The target is FabG, the 3-oxoacyl-[acyl-carrier-protein] reductase of bacterial fatty acid synthesis, from the Klebsiella/Raoultella group. The sequence used may cover only part of the protein. Its site comprised a helix face, the adjacent strands and nearby loops, and the binder was a nanobody.

Target sequence: MSFQHKVAIVTGSTAGIGEVVAEQLHQAGARVIVVGRSREQAERKAKSLSADGRTAAGIACDVSQPEQVRRMIDEVVSRFGRLDLCG

Starting nanobody: QVQLVESGGGSVQAGGSLRLSCAASGSISSFSSMGWYRQAPGKQRELVAAIFSDGITRYADFVKGRFTISRDNAKNTVYLQMNSLKPEDTAVYYCKAIEERDPGSLEVYHYWGQGTQVTVSS

Numbering runs sequentially along each chain and follows no antibody scheme. All structures and outcomes here were predicted by computation, and none was tested experimentally. Each design was made from the baseline, meaning the best design up to that point.

## Design 1: E100M, E107P

Both changes removed an acid from the binder's CDR3. E100 had formed salt bridges with target R31 and R82, and E107 with target R54. Introducing the pair sharply decreased predicted affinity. The nanobody could no longer be placed reliably, plausibly because these arginines had lost their charged partners, though neither change was isolated.

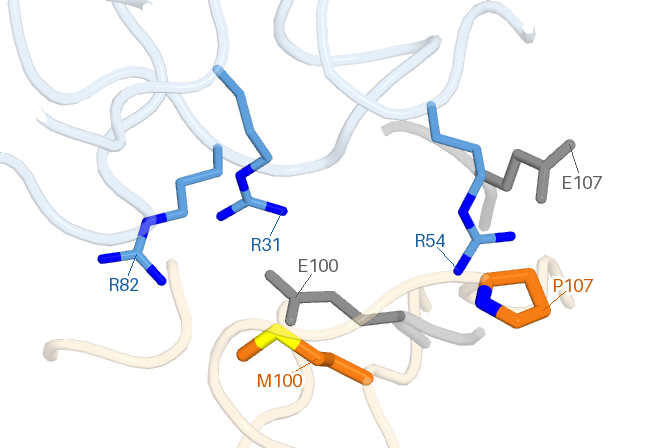
E100M and E107P near target R31, R54 and R82, with old side chains gray, new ones orange and target residues blue. These views use one predicted model apiece and draw its polar contacts as dashes; the description keeps to bonds found in a majority of the models.

## Design 2: S33Q, E100W, P103M

S33 in CDR1 had rested against target G81. In CDR3, E100 had paired with target R31 and R82, while P103 grazed target H5. The modeling suggested that these changes greatly loosened binding relative to the baseline. No dependable complex emerged, and either added bulk or lost charge could have been responsible.

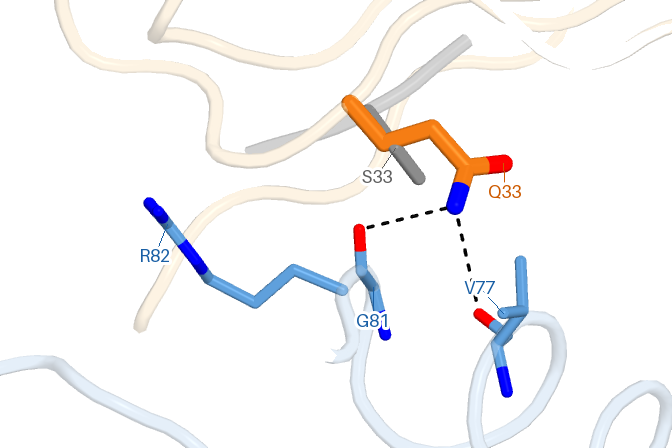
S33Q beside target V77, G81 and R82.

## Design 3: K96Q, H110K

These CDR3 positions faced the end of the target helix, where binder K96 hydrogen-bonded to the backbone of target S78 and H110 lay against target R79. Predicted affinity stayed about the same, and the baseline was kept. Q96 scarcely reached S78, but K110 took over the backbone hydrogen bond while still contacting R79, so one lysine may have compensated for the other.

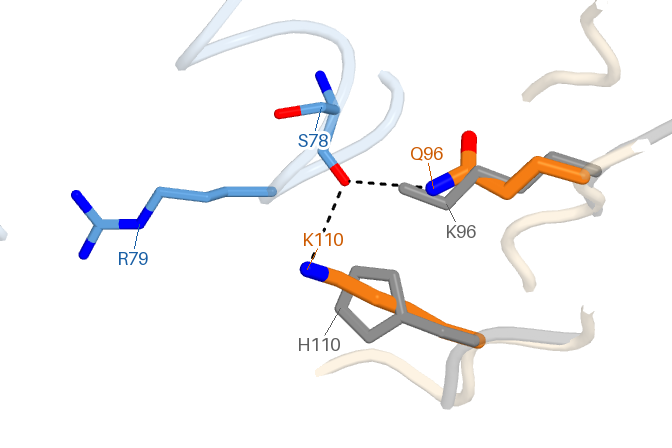
K96Q and H110K with target S78 and R79.

## Design 4: E100K, P103V, L106N

L106 in CDR3 had nestled among target V7, R31, I33, R54 to A57 and F80, with a main-chain hydrogen bond to R54. The accompanying changes reversed the charge facing target R31 and R82 and replaced the proline near target H5. My reading of the prediction was that binding weakened greatly. There was no trustworthy pose to inspect, but an amide in a largely nonpolar pocket and a lysine beside arginines both seemed unfavorable.

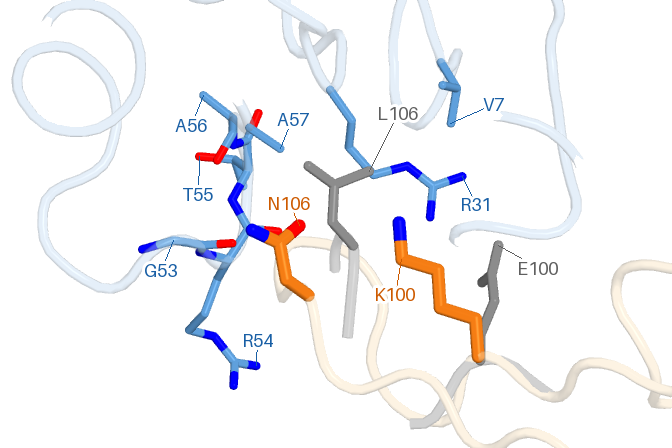
L106N and E100K with target V7, R31 and G53 to A57.

## Design 5: P103L, G104I, S105R

In this stretch of CDR3, P103 and G104 had skimmed the target around H5, and the S105 backbone had hydrogen-bonded to target R31. Introducing the larger residues markedly decreased computed affinity. The binding mode became uncertain. Losing proline and glycine may have distorted the turn, and the new arginine would have faced an already basic surface.

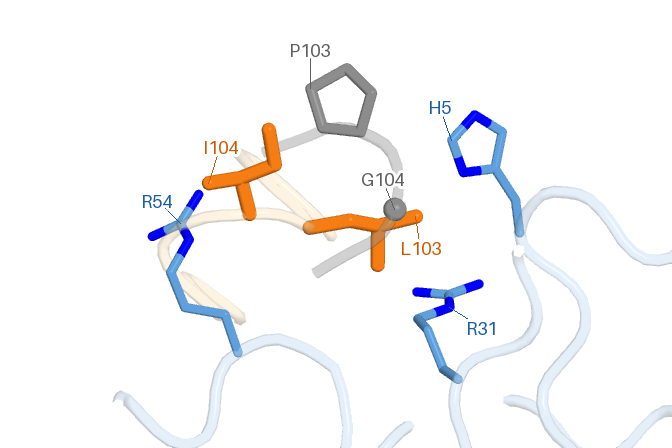
G104I and P103L near target H5, R31 and R54.

## Design 6: E100R, L106F

Binder E100 had paired with target R31 and R82, and L106 had occupied the pocket between the target's strands and F80. The modeled complex suggested looser binding than the baseline. F106 kept the pocket contacts and added target V32, but R100 only brushed target F80 and R82, and binder V108 left F80. Repulsion between arginines seemed the likelier cost.

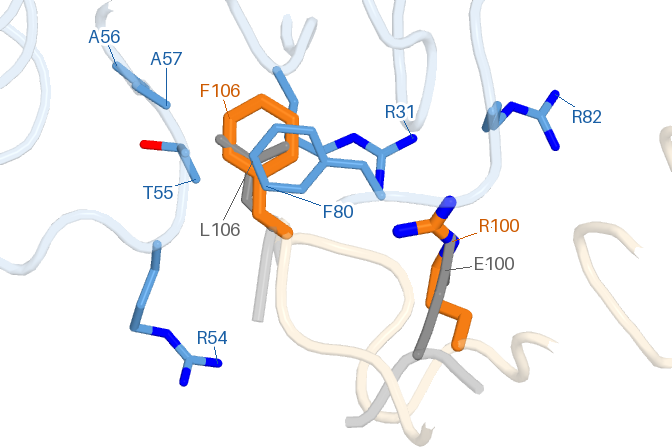
L106F and E100R with target R31, R54 to A57, F80 and R82.

## Design 7: E100L, G104P

Leucine replaced the CDR3 glutamate that paired with target R31 and R82, and proline replaced a glycine lightly touching target H5, R31, R54 and T55. Predicted affinity went down steeply. With no credible pose, I could only suspect the lost charge, a newly constrained backbone, or both.

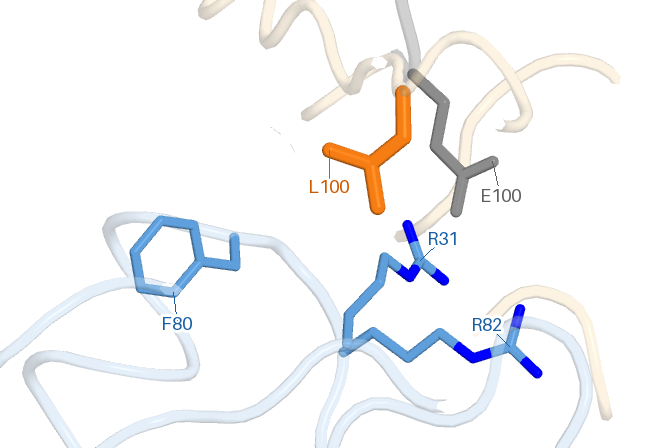
E100L beside target R31, F80 and R82.

## Design 8: L106F

The only change was to the CDR3 leucine seated among target V7, I33, A56, F80 and their neighbors. I read the prediction as stronger binding, and this design became the baseline.

F106 retained the main-chain bond to target R54 and additionally reached target V32. The ring probably filled the pocket better, enough to outweigh the loss of binder I98 from target S78, V108 from target F80, and the E100 salt bridge to target R82. This also identified E100R as the damaging change in design 6.

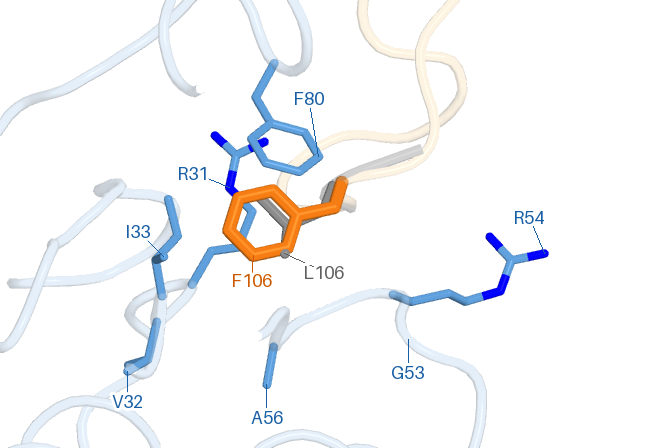
L106F among target R31, V32, I33, R54, A56 and F80.

## Design 9: G104D, H110D

Aspartates replaced CDR3 G104, which had grazed target H5 and its surroundings, and H110, which had leaned on target R79. Introducing them decreased predicted affinity. D104 hydrogen-bonded to target Q4 and H5, and its neighbors gained contacts, but D110 found no lasting partner. Lost packing on R79 or strain at the former glycine may have outweighed the new bonds.

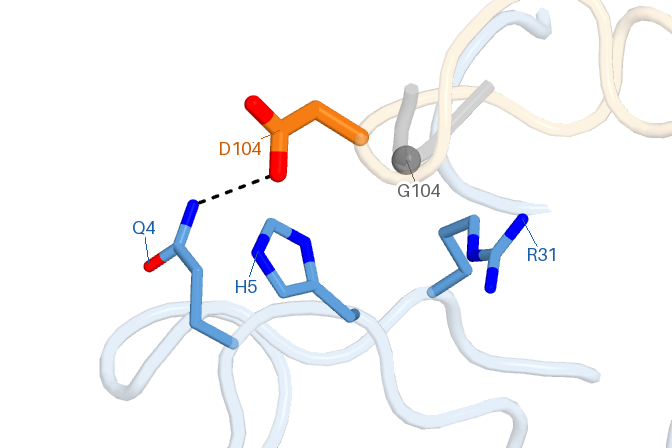
G104D with target Q4, H5 and R31.

## Design 10: S32T, S33R, I98E

All these positions faced the loop following the target helix. S32 and S33 in CDR1 had touched target G81, the former only faintly, and I98 in CDR3 had covered target F80 and G81. The modeling pointed to much looser binding. It gave no settled arrangement, perhaps because a carboxylate suited F80 poorly or the arginine crowded the loop.

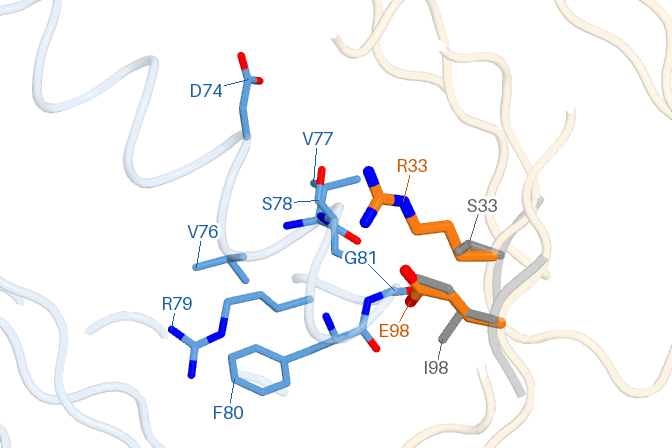
I98E and S33R near target D74 and V76 to G81.

## Design 11: F52R, F106T

F52 in CDR2 had lain across target V77, G81 and R82, while F106 in CDR3 filled the pocket beside the strands. Predicted affinity for the variant fell a long way. The complex was poorly defined, as might follow from stripping aromatic packing from separate patches at once, but the individual costs remained unknown.

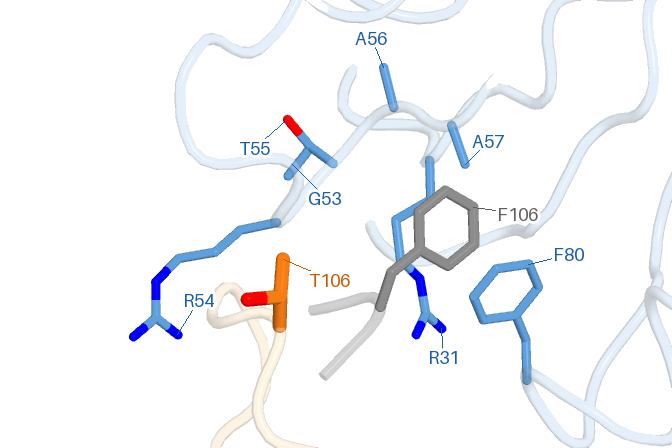
F106T with target R31, G53 to A57 and F80.

## Design 12: S32E

S32 in CDR1 had made only glancing contact with target F80 and G81. My expectation from the model was that glutamate weakened binding. Yet E32 packed against G81 and formed a salt bridge with target R82, and binder S33, S53 and S105 gained hydrogen bonds. Framework Y37 lost its bond to target S78, which may have mattered, but the contacts did not readily explain the result.

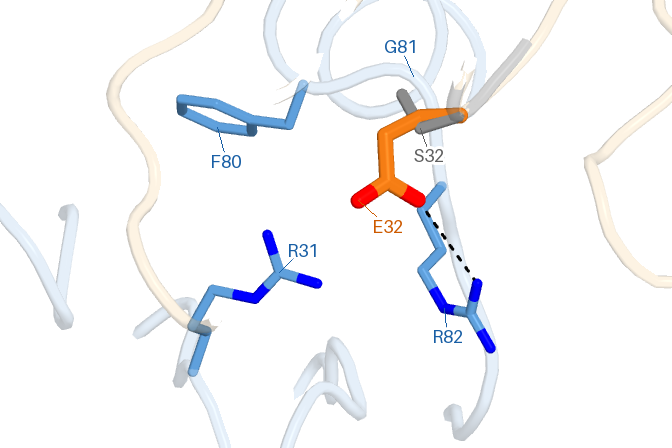
S32E near target R31, F80, G81 and R82.

## Design 13: E100D

This change shortened the CDR3 acid that, in the current baseline, paired with target R31. Introducing aspartate greatly decreased predicted affinity. The salt bridge survived and binder P103 gained contacts, while framework Y37 lost its hydrogen bond to target S78. The shorter reach may have shifted the binder, although the contacts hardly accounted for so large a drop. Charge alone was apparently insufficient here.

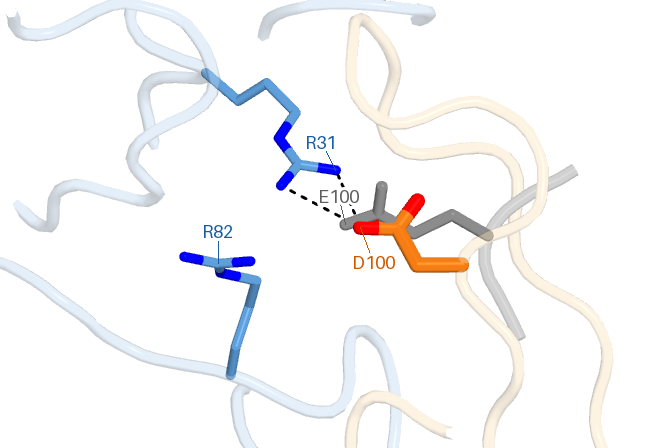
E100D with target R31 and R82.

## Design 14: F52L, E107Y

F52 in CDR2 had covered target V77, G81 and R82, and E107 in CDR3 had both packed and paired with target R54. The modeled complex suggested tighter binding, and both changes joined L106F in the baseline.

L52 touched the target only lightly. Y107 lay against target G53 and R54 and hydrogen-bonded to the backbone of target D52. Binder E100 regained target R82, while P103 and S105 packed against target H5 and R54, respectively. Tyrosine may have offered more than an exposed salt bridge did, but its effect was not separated from the leucine's.

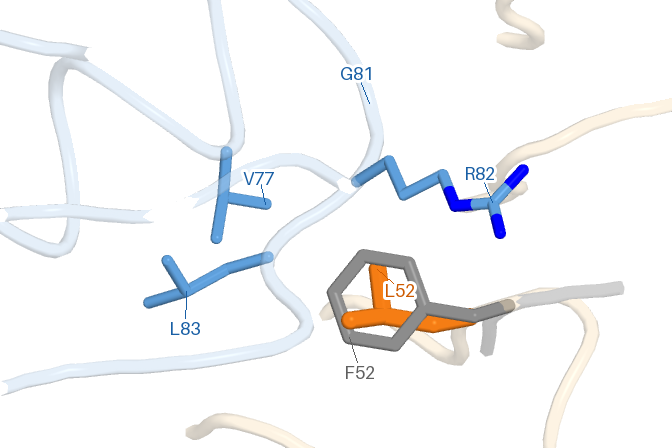
F52L beside target V77, G81, R82 and L83.

## Design 15: R58Y, E100P

R58 in CDR2 had contacted target I73 and formed a salt bridge with D74 on the same helix, while binder E100 paired with target R31 and R82. Predicted affinity dropped sharply. No reliable placement was found, possibly because charge pairing had been removed on both sides of the interface.

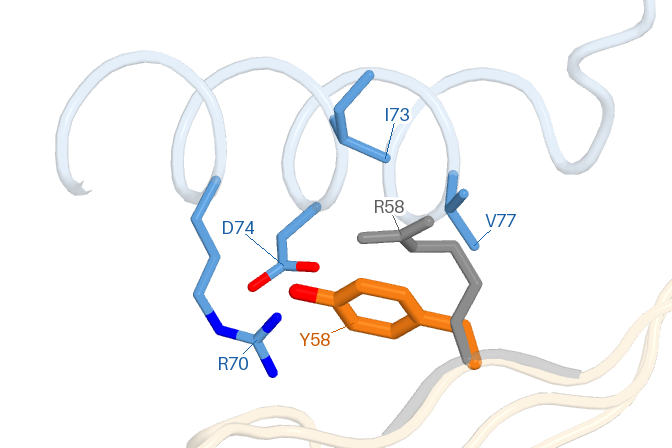
R58Y near target R70, I73, D74 and V77.

## Design 16: S32T, I98Q

Binder S32 now hydrogen-bonded to the backbone of target G81, and I98 sat against target F80 and G81. I took the prediction to mean much weaker binding. The pose was too uncertain to interpret. As in design 10, a polar residue had replaced the isoleucine, suggesting a need for nonpolar packing, but both designs also carried S32T.

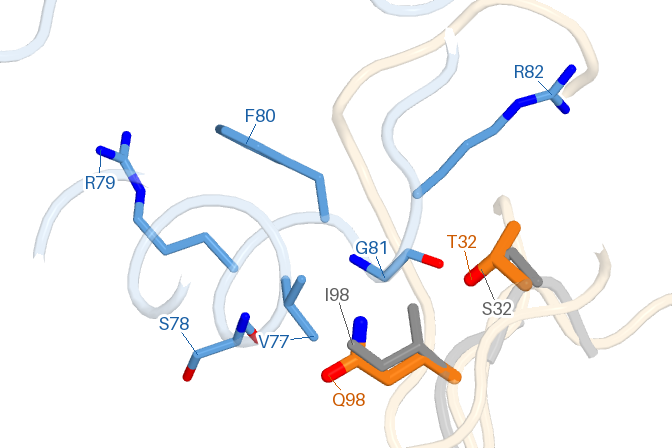
I98Q and S32T with target V77 to R82.

## Design 17: R58Y, S105T

Binder R58 had engaged target I73 and D74, while S105 rested on target R54 and bonded through its backbone to target R31. Introducing these changes decreased computed affinity. T105 preserved the serine's contacts, and Y58 packed against target I73 and V77 but left D74 unpaired. Binder E100 also lost target R82, and P103 its packing on target H5. The missing polar interactions were a plausible cause.

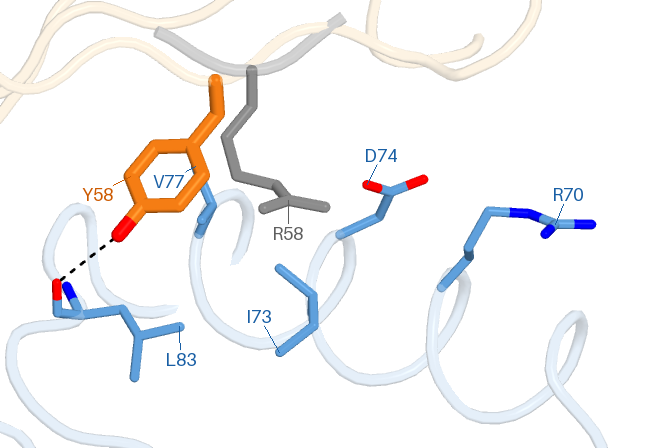
R58Y with target R70, I73, D74, V77 and L83.

## Design 18: E100P, F106L

In CDR3, E100 had paired with target R31 and R82, and F106 had reached into the pocket as far as target V32. The modeled complex indicated looser binding than the baseline. P100 made no persistent contact, L106 missed target V32 and A57, and binder H110 lost a hydrogen bond to the backbone of target R79. Given designs 8 and 13, both changes probably contributed.

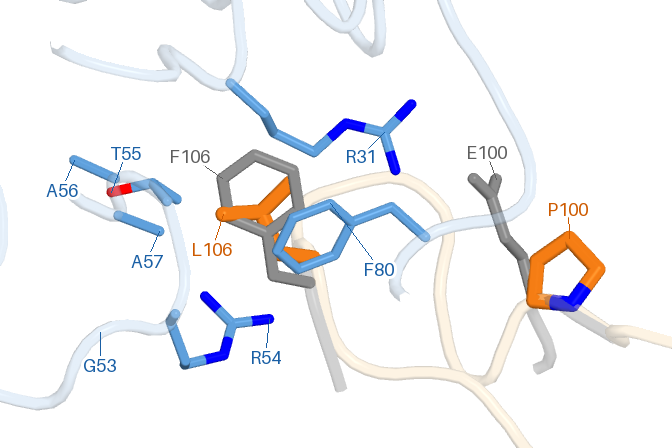
F106L and E100P with target R31, G53 to A57 and F80.

## Design 19: S32H, D54N, R58H

S32 in CDR1 had bonded to the backbone of target G81. In CDR2, D54 had sat close to the like-charged target D84, and R58 had engaged target I73 and D74. Predicted affinity went up, making this design the baseline.

N54 hydrogen-bonded to target D84 and the L83 backbone and packed against target R82. H58 contacted target I73 and V77 while, unlike tyrosine, hydrogen-bonding to D74. Binder L47 and L52 also settled onto V77, although H32 had no steady contact and E100 lost its bridge to R82. Turning a repulsion into hydrogen bonds was an attractive explanation, but none of these changes was tried alone.

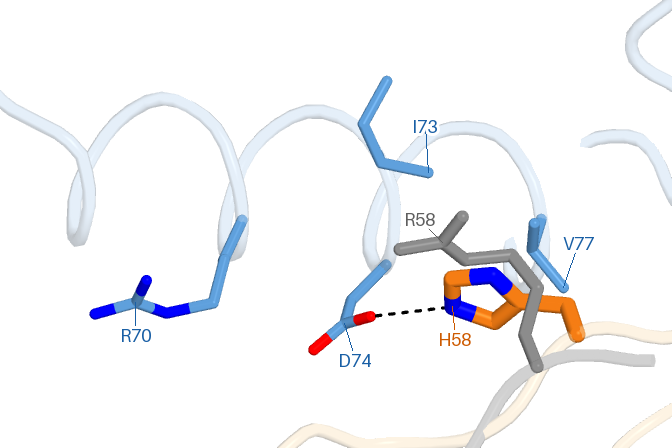
R58H beside target R70, I73, D74 and V77.

## The resulting nanobody

Design 19 was the best overall, carrying S32H, F52L, D54N, R58H, L106F and E107Y. It was predicted to bind far better than the starting nanobody, and its interface was modeled with confidence.

Final sequence: QVQLVESGGGSVQAGGSLRLSCAASGSISSFHSMGWYRQAPGKQRELVAAILSNGITHYADFVKGRFTISRDNAKNTVYLQMNSLKPEDTAVYYCKAIEERDPGSFYVYHYWGQGTQVTVSS

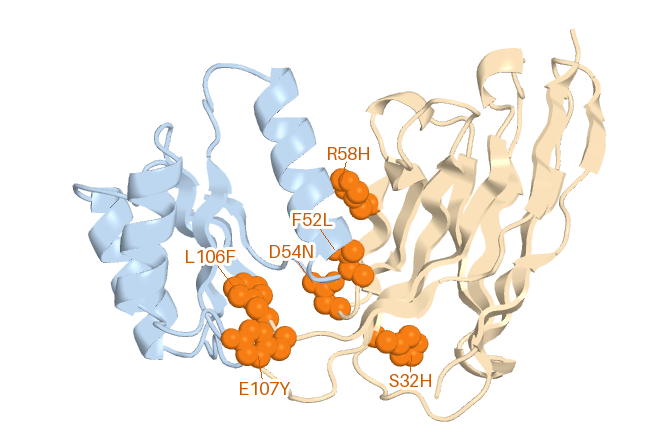
The whole final complex, with the target pale blue, the binder pale orange and side chains that differ from the start as orange spheres.

## What this target wanted

The predictions favored a CDR3 anchored by a large hydrophobic residue at binder position 106, in the pocket around target V7, V32, I33 and F80. Phenylalanine there was the only improvement isolated as a single change. They also favored glutamate at 100, facing target R31: every design that replaced it fared worse, even with aspartate. The best design met target R54 with binder D102 and Y107, and kept nonpolar I98 against target F80.

Along the target helix and following loop, the favored binder retained Y37 against target S78. It combined leucine at 52 on target V77, a neutral amide at 54 beside target D84, and a histidine at 58 that could both pack and bond to target D74, though these changes, like Y107, were supported only in combinations.

The predictions argued against small polar residues at 106, glutamate at 32 and, less certainly, polar residues at 98, larger side chains at 33, or replacement of P103 and G104. They did not reliably reward extra hydrogen bonds or salt bridges, and favored designs that kept the pocket filled and the glutamate at 100 in place.